How does an antibody engage a surface where opposite charges lie side by side? This site on a SPOR domain-containing protein from Leptolyngbyaceae mixes acidic, basic and hydrophobic side chains, and covering any charge costs water that a partner should replace.

The target sequence: MVSQASTMSQPDSPSVPFPVLNGKSVKNCHIILPNDPKPTSAVWYGNRFYGFVRAYADLGAAHRAAERLMARGNAVILTQVRRGLVLWVFEPDAQLARTSRR

The starting antibody Fv: VH: EVQLVQSGAEVKKPGESLRISCKGSGYSFTSYWISWVRQMPGKGLEWMGRIYPDDSTTNYSPSFQGHVTLSADKSISTAYLQWSSLKASDTAIYYCARELGDPRYVLDSWGQGTLVTVSS VL: DIQMTQSPSSLSASVGDRVTITCRASQSILLFLNWYQQKPGKAPKLLIYAEDDLHSGVPSRFSGRLSGTDFTLTISSLQPEDFATYYCQQSRKSPVTFGQGTKVEIK

Backbone model:
């Protein structure tokens, strides 16, 4: 729906700014992480699984958290929801959970 | 109101078996993980493992794998921590705690603790 | 396993003081850091989860933050009921692990 250009901010990001996406730009899914037998919430975007970190009502707080994680070498995305933003982090060791049920 | 009520204090000898309980109320018992946490006398907190009561899926800390068994009886909203053969080093307070759910492993409601004393 | 190191191990402070407790993980835990309060003879109580999210019913004088590599718990104005031991806990990877605790004594 609406994409924000928040990645045009003054501080230079490392190699890639984190995107702020609407829900239609990602595919909701579930993943299995190492040492955890139950699926967890994730999104598929850009050929990567991003695992849920948390939701933020305060948009500034979400951006600052994403910047802190990115400064430490993580790949992150933000997705728009009705009451704010959700922060997701790239999970390189994730496996897709089987979601064949409708 | 979410409540976790644990069984009473136990005094046991090495080699004896023991099962302690944790009864949940005020929420959908089968929809939340229950973690168990050990606190040895004068020491900090140690996560032992967790169980998902709906299907009894478990997730143990390697330090406790094979030494304790977690189980649940969802018909009476109760989780259990069990030893087949207690050791003196099992003397501690044992807490059950409910997970918030998302994020995972966040322990938002705790039982009052069960003191287990194991001595010759 | 991820080791959690708290500092200091203990401290004494007066009512009204600003108190800061620091927690560091041996490897990245993202924002998956939680804080618990335990009073003598009682179960732990969740204060803050996911770095800075205040649990329901917890007074606003408690706050958490990641700064650099350190997670901090701050009590902005220490109250008599705040004497307790405080534990950080990482919830990033199983087995989840706690810091060794920080005992706060009020003078």
């Amino acid at each position: 729906m609406v994409s924000q250009a928040s990645t045009m901010s003054q501080p230079d990001s490392p190699s890639v700014p984190f995107p702020v996406l609407n829900g239609k730009s990602v595919k909701n899914c579930h993943i299995i992480l190492p040492n955890d037998p139950k699926p967890t919430s994730a999104v598929w975007y850009g050929n990567r699984f991003y695992g849920f970190v948390r939701a933020y009502a305060d948009l500034g707080a979400a951006h600052r958290a994403a910047e802190r994680l990115m400064a430490r070498g993580n790949a992150v995305i933000l997705t728009q929801v009705r009451r704010g933003l959700v922060l997701w982090v790239f999970e390189p060791d994730a496996q897709l959970a089987r979601t064949s049920r409708r | 109101e979410v409540q976790l009520v644990q069984s009473g204090a136990e005094v046991k000898k090495p080699g004896e078996s023991l099962r302690i309980s944790c009864k949940g109320s005020g929420y959908s018992f089968t929809s939340y993980w229950i973690s168990w946490v050990r606190q040895m006398p004068g020491k900090g907190l140690e996560w032992m493992g967790r169980i998902y009561p709906d299907d009894s899926t478990t997730n143990y800390s390697p330090s406790f794998q094979g030494h304790v068994t977690l189980s649940a009886d969802k018909s009476i909203s109760t989780a259990y921590l069990q030893w087949s053969s207690l050791k003196a080093s099992d003397t501690a307070i044992y807490y059950c705690a409910r997970e918030l759910g998302d994020p995972r492993y966040v322990l938002d409601s705790w039982g009052q603790g069960t003191l287990v004393t194991v001595s010759s | 396993d991820i080791q959690m190191t708290q500092s200091p191990s203990s401290l004494s402070a007066s009512v009204g003081d600003r108190v800061t407790i620091t927690c560091r993980a041996s490897q990245s835990i993202l924002l998956f850091l939680n804080w618990y309060q335990q009073k003598p003879g009682k179960a732990p109580k969740l204060l803050i989860y996911a770095e800075d999210d205040l649990h329901s019913g917890v007074p606003s004088r408690f706050s958490g933050r990641l700064s650099g590599t350190d997670f901090t718990l701050t009590i902005s104005s220490l109250q008599p009921e705040d004497f307790a031991t405080y534990y950080c806990q990482q919830s990033r990877k199983s087995p989840v692990t706690f810091g060794q605790g920080t005992k706060v004594e009020i003078k």

Nothing here was measured: structures and outcomes alike are predictions. Residues are numbered sequentially along each chain, without an antibody numbering scheme. Each step is made on, and compared with, the current lead, the best design so far.

What happens with heavy-chain D102E and light-chain K93R?

Predicted binding is improved, and both are kept. In CDR-H3, D102 only rests against target F52, whereas the longer glutamate also hydrogen bonds to the side chain and backbone of target S41. In CDR-L3, K93 has no steady partner, but arginine forms a salt bridge with target E91. Better reach may help at either position.

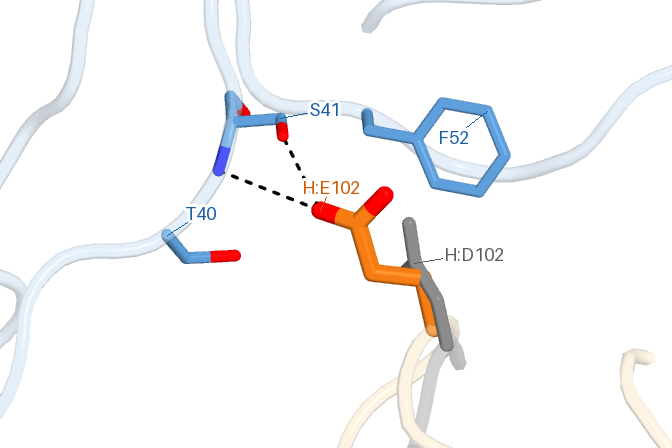
Heavy-chain D102E by target T40, S41 and F52, with the old side chain gray, the new one orange and target residues blue. Here and below, any dashes link polar atoms that lie close in one sampled model; only those that persist from model to model count as bonds in the text.

How does heavy-chain T57V/Y105H fare?

It comes out ahead in the prediction and becomes the current lead. Valine, shaped like threonine but nonpolar, keeps CDR-H2 against target P37 and trades target K38 for R102. In CDR-H3, histidine preserves tyrosine's hydrogen bond to target D36 while its packing shifts from D36 to K38. Heavy-chain R104 also switches its salt bridge from target D36 to E91. Neither mutation can be credited alone.

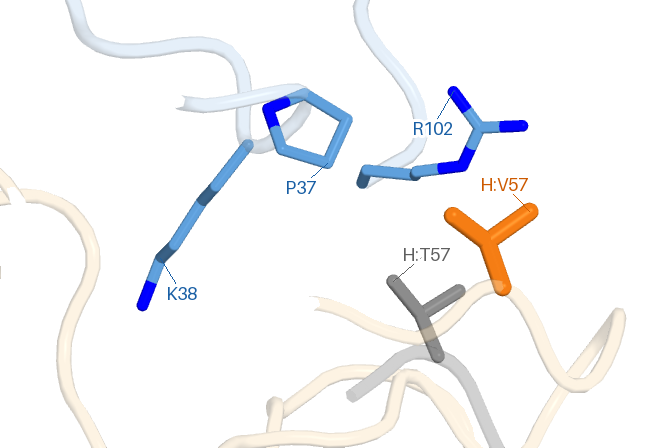
Heavy-chain T57V beside target P37, K38 and R102.

Does heavy-chain G101S make a difference?

Predicted binding is essentially unchanged, so glycine stays. This CDR-H3 residue only grazes target K38, T40 and S41, and serine finds no lasting partner. New CDR-L3 contacts with target P34 and N35 bring no evident benefit.

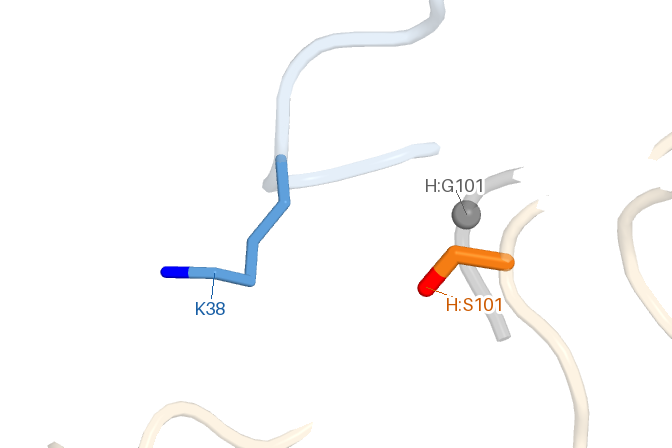
Heavy-chain G101S near target K38.

What about heavy-chain P103F, in the same loop?

Computed binding goes down sharply, and proline is retained. Proline lies against target F52, while phenylalanine meets target R54 instead. Heavy-chain E102 loses its packing on F52 and a hydrogen bond to target S41, and heavy-chain R104 loses its bridge to target E91. The rigid proline probably shapes the loop that positions both neighbours.

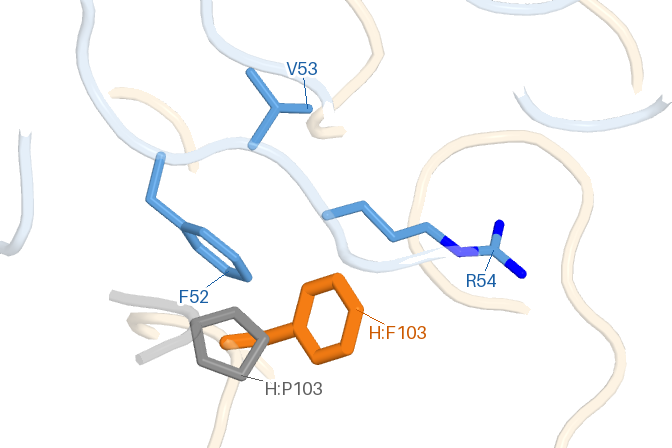
Heavy-chain P103F with target F52, V53 and R54.

What follows from heavy-chain N59R with light-chain D52N?

The pair is predicted to be very damaging and is dropped. In CDR-H2, arginine still touches target P37 but lacks asparagine's hydrogen bond to the target N35 backbone. In CDR-L2, removing the charge turns a salt bridge with target R54 into a hydrogen bond. Either loss could be responsible.

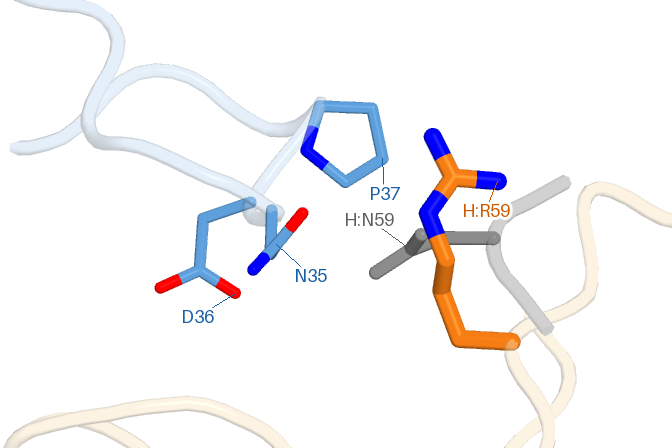
Heavy-chain N59R alongside target N35, D36 and P37.

How does light-chain R93W compare?

It is expected to reduce affinity, so arginine remains. Tryptophan leans on target P34 but gives up the salt bridge to target E91. Charge pairing seems worth more here than aromatic surface.

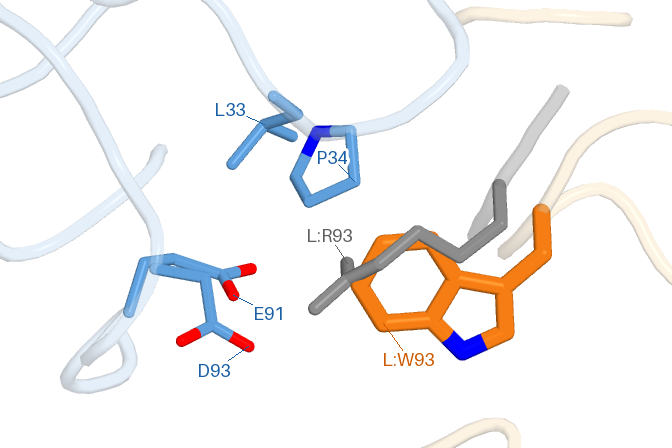
Light-chain R93W among target L33, P34, E91 and D93.

What does heavy-chain S31D do?

Computed binding goes up, and the mutation joins the current lead. Serine in CDR-H1 has no stable contact, whereas aspartate pairs with target R102 at the basic C-terminus. Heavy-chain W33 also gains packing against target P37, P39 and R101, suggesting that the new charge helps settle this tail against the antibody.

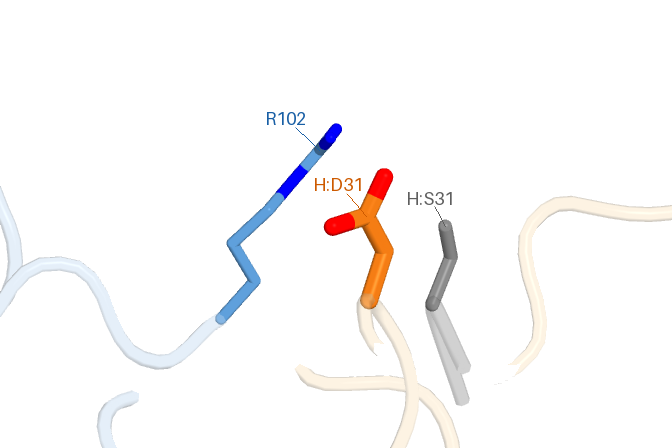
Heavy-chain S31D with target R102.

And heavy-chain E99Y/P103V?

This step comes out far behind in the prediction and is discarded. In CDR-H3, E99 contacts target K38 and P103 contacts target F52, but neither replacement holds on to anything. The result fits a structural role for proline, although losing an acid beside a lysine may also matter.

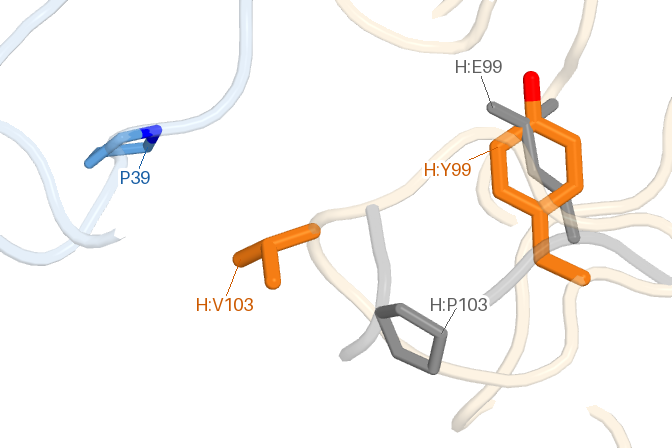
Heavy-chain E99Y/P103V near target P39, with the old binder laid onto the new pose.

What comes of heavy-chain R104V with light-chain F32Q?

Predicted binding is greatly reduced, and neither is kept. In the current lead, R104 touches target T40 and bridges to E91, while F32 in CDR-L1 covers target V53 and V89. The mutations remove a charge and an aromatic ring, but the variant cannot be placed reliably, so its contacts are unknown.

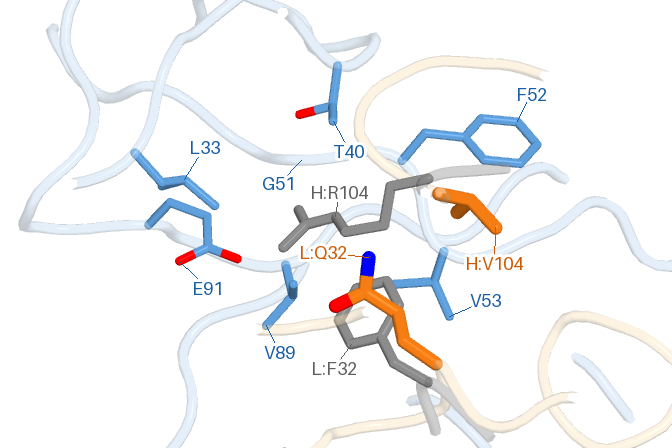
Heavy-chain R104V and light-chain F32Q, overlaid on the earlier pose by target T40, V53, V89 and E91.

What if the only mutation is heavy-chain R104M?

It is expected to reduce affinity severely, and arginine stays. Again no dependable bound arrangement emerges. Methionine is long and flexible but neutral, which points to arginine's charged tip, the partner of target E91, as the important feature.

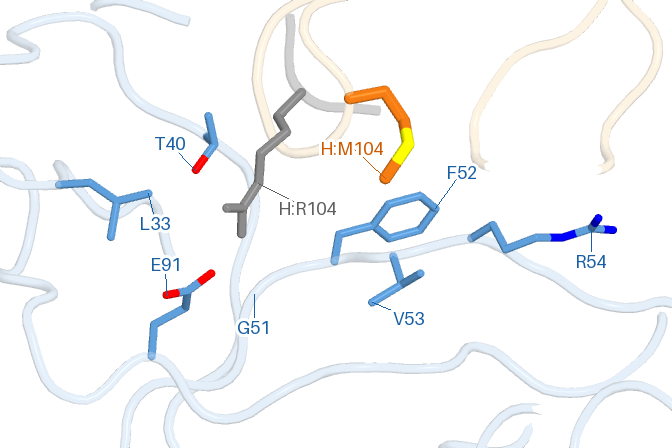
Heavy-chain R104M, overlaid on the earlier pose by target T40, F52 and E91.

Where does heavy-chain D31N/D55A land?

Far behind in the prediction, so both aspartates remain. D31 pairs with target R102, and D55 in CDR-H2 with target R101; neither neutral replacement keeps a steady contact. Heavy-chain W33 also lets go of target P39 and R101. A looser hold on the basic tail may contribute, though the mutations' shares cannot be separated.

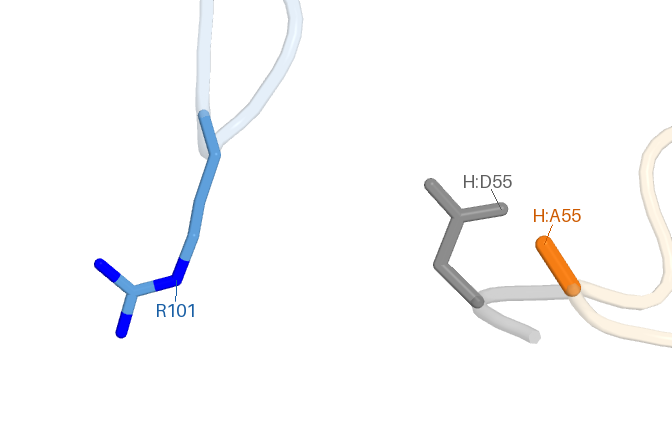
Heavy-chain D55A next to target R101.

What is the effect of light-chain D53I?

It is predicted to be advantageous and is carried forward. This CDR-L2 position gives up its salt bridge to target R54 but still packs against it, and light-chain A50 gains a backbone hydrogen bond to R54. With light-chain D52 already supplying a countercharge, isoleucine may better suit the arginine's hydrocarbon stem. The gain comes although heavy-chain R50 loses contacts with target D36 and K38.

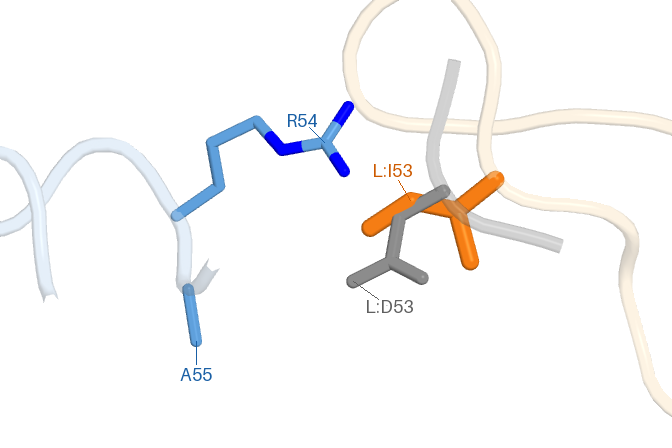
Light-chain D53I beside target R54 and A55.

How does heavy-chain Y52E/E102S turn out?

Computed binding goes down, and the current lead stands. Y52 in CDR-H2 lies against target R101 and hydrogen bonds to the target R102 backbone, while glutamate merely brushes R101. Serine at heavy-chain 102 keeps target F52 and the S41 side chain but misses the S41 backbone, perhaps because it is shorter. Either change may account for the decline.

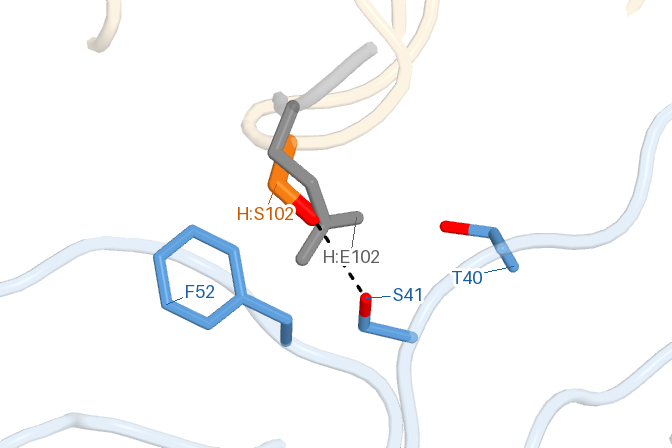
Heavy-chain E102S with target T40, S41 and F52.

What about heavy-chain L100F with light-chain L31F?

The pair is predicted to be tolerated, without a gain, and is not adopted. In CDR-L1, leucine touches target V53 and R54, while phenylalanine spreads across target V53, A65, L69 and L87. In CDR-H3, position 100 loses its backbone hydrogen bond to target K38. The effects may cancel, or both may be small.

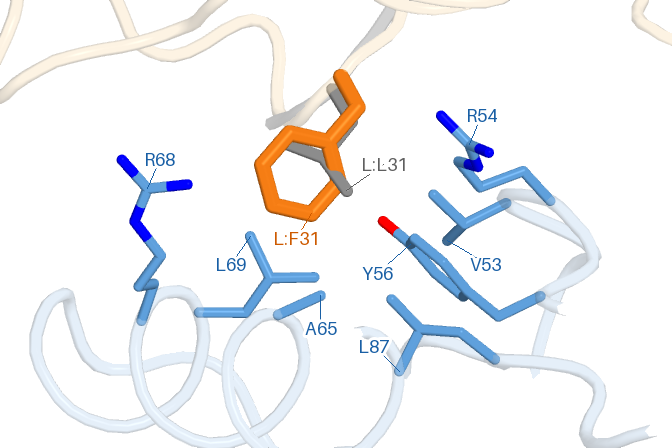
Light-chain L31F among target V53, R54, A65, L69 and L87.

Does heavy-chain V57M shift anything?

Predicted binding stays about the same, and valine is retained. Both side chains rest on target P37 and R101, so the extra length finds no new partner.

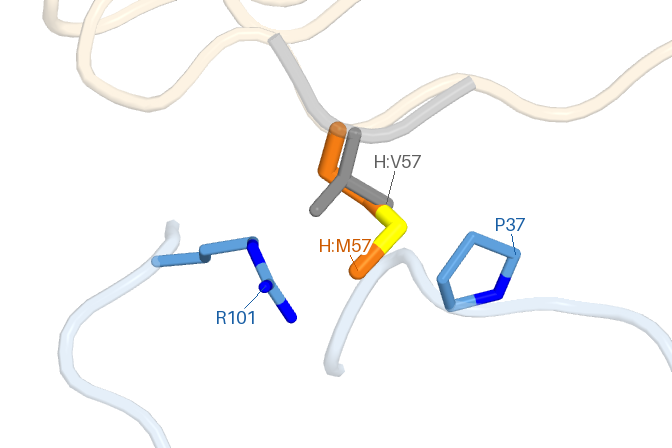
Heavy-chain V57M by target P37 and R101.

What happens with heavy-chain Y52D/D55S?

It comes out roughly level in the prediction and is not taken up. Both positions release target R101, position 52 also loses the target R102 backbone, and heavy-chain D31 loses its salt bridge. Heavy-chain R50 regains target D36 and K38, and heavy-chain W33 regains target P39, which may compensate. The contacts do not fully explain why releasing the tail costs so little this time.

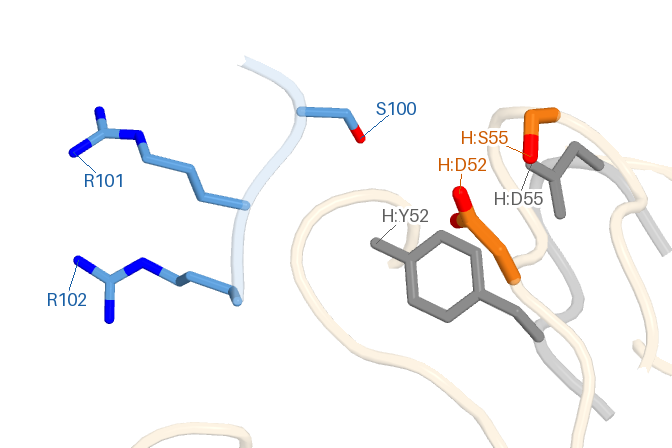
Heavy-chain Y52D/D55S near target S100, R101 and R102.

Which design is best overall?

It carries heavy-chain S31D/T57V/D102E/Y105H and light-chain D53I/K93R. Its predicted binding is greatly improved over the start, and its interface is modelled with confidence.

Its sequence: VH: EVQLVQSGAEVKKPGESLRISCKGSGYSFTDYWISWVRQMPGKGLEWMGRIYPDDSVTNYSPSFQGHVTLSADKSISTAYLQWSSLKASDTAIYYCARELGEPRHVLDSWGQGTLVTVSS VL: DIQMTQSPSSLSASVGDRVTITCRASQSILLFLNWYQQKPGKAPKLLIYAEDILHSGVPSRFSGRLSGTDFTLTISSLQPEDFATYYCQQSRRSPVTFGQGTKVEIK

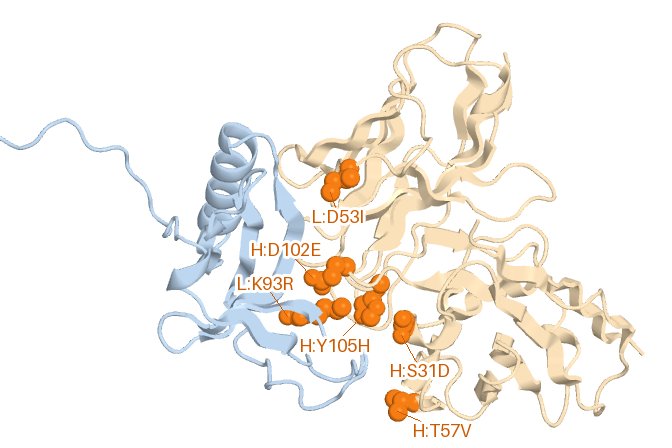
The final complex, with the target pale blue, the binder pale orange and side chains that differ from the start as orange spheres.

What, then, does this target want from a binder?

The predictions favor, most clearly, a CDR-H3 with proline at heavy-chain 103 against target F52 and arginine at heavy-chain 104 facing target E91. Single mutations also support light-chain R93 at that same glutamate, an acid at heavy-chain 31 for target R102, and nonpolar light-chain I53 on target R54.

With less certainty, paired mutations favor heavy-chain E102, N59 and H105 for hydrogen bonds to target S41, N35 and D36, respectively, along with acidic light-chain D52 for target R54. Heavy-chain 57 accepts valine or methionine, and heavy-chain 101 glycine or serine.

The predictions argue against replacing heavy-chain P103, neutralizing heavy-chain R104 or light-chain R93, or removing both acids at heavy-chain 31 and 55. Larger hydrophobic side chains bring no computed gain in themselves in these steps, so they are a poor trade for an established polar contact.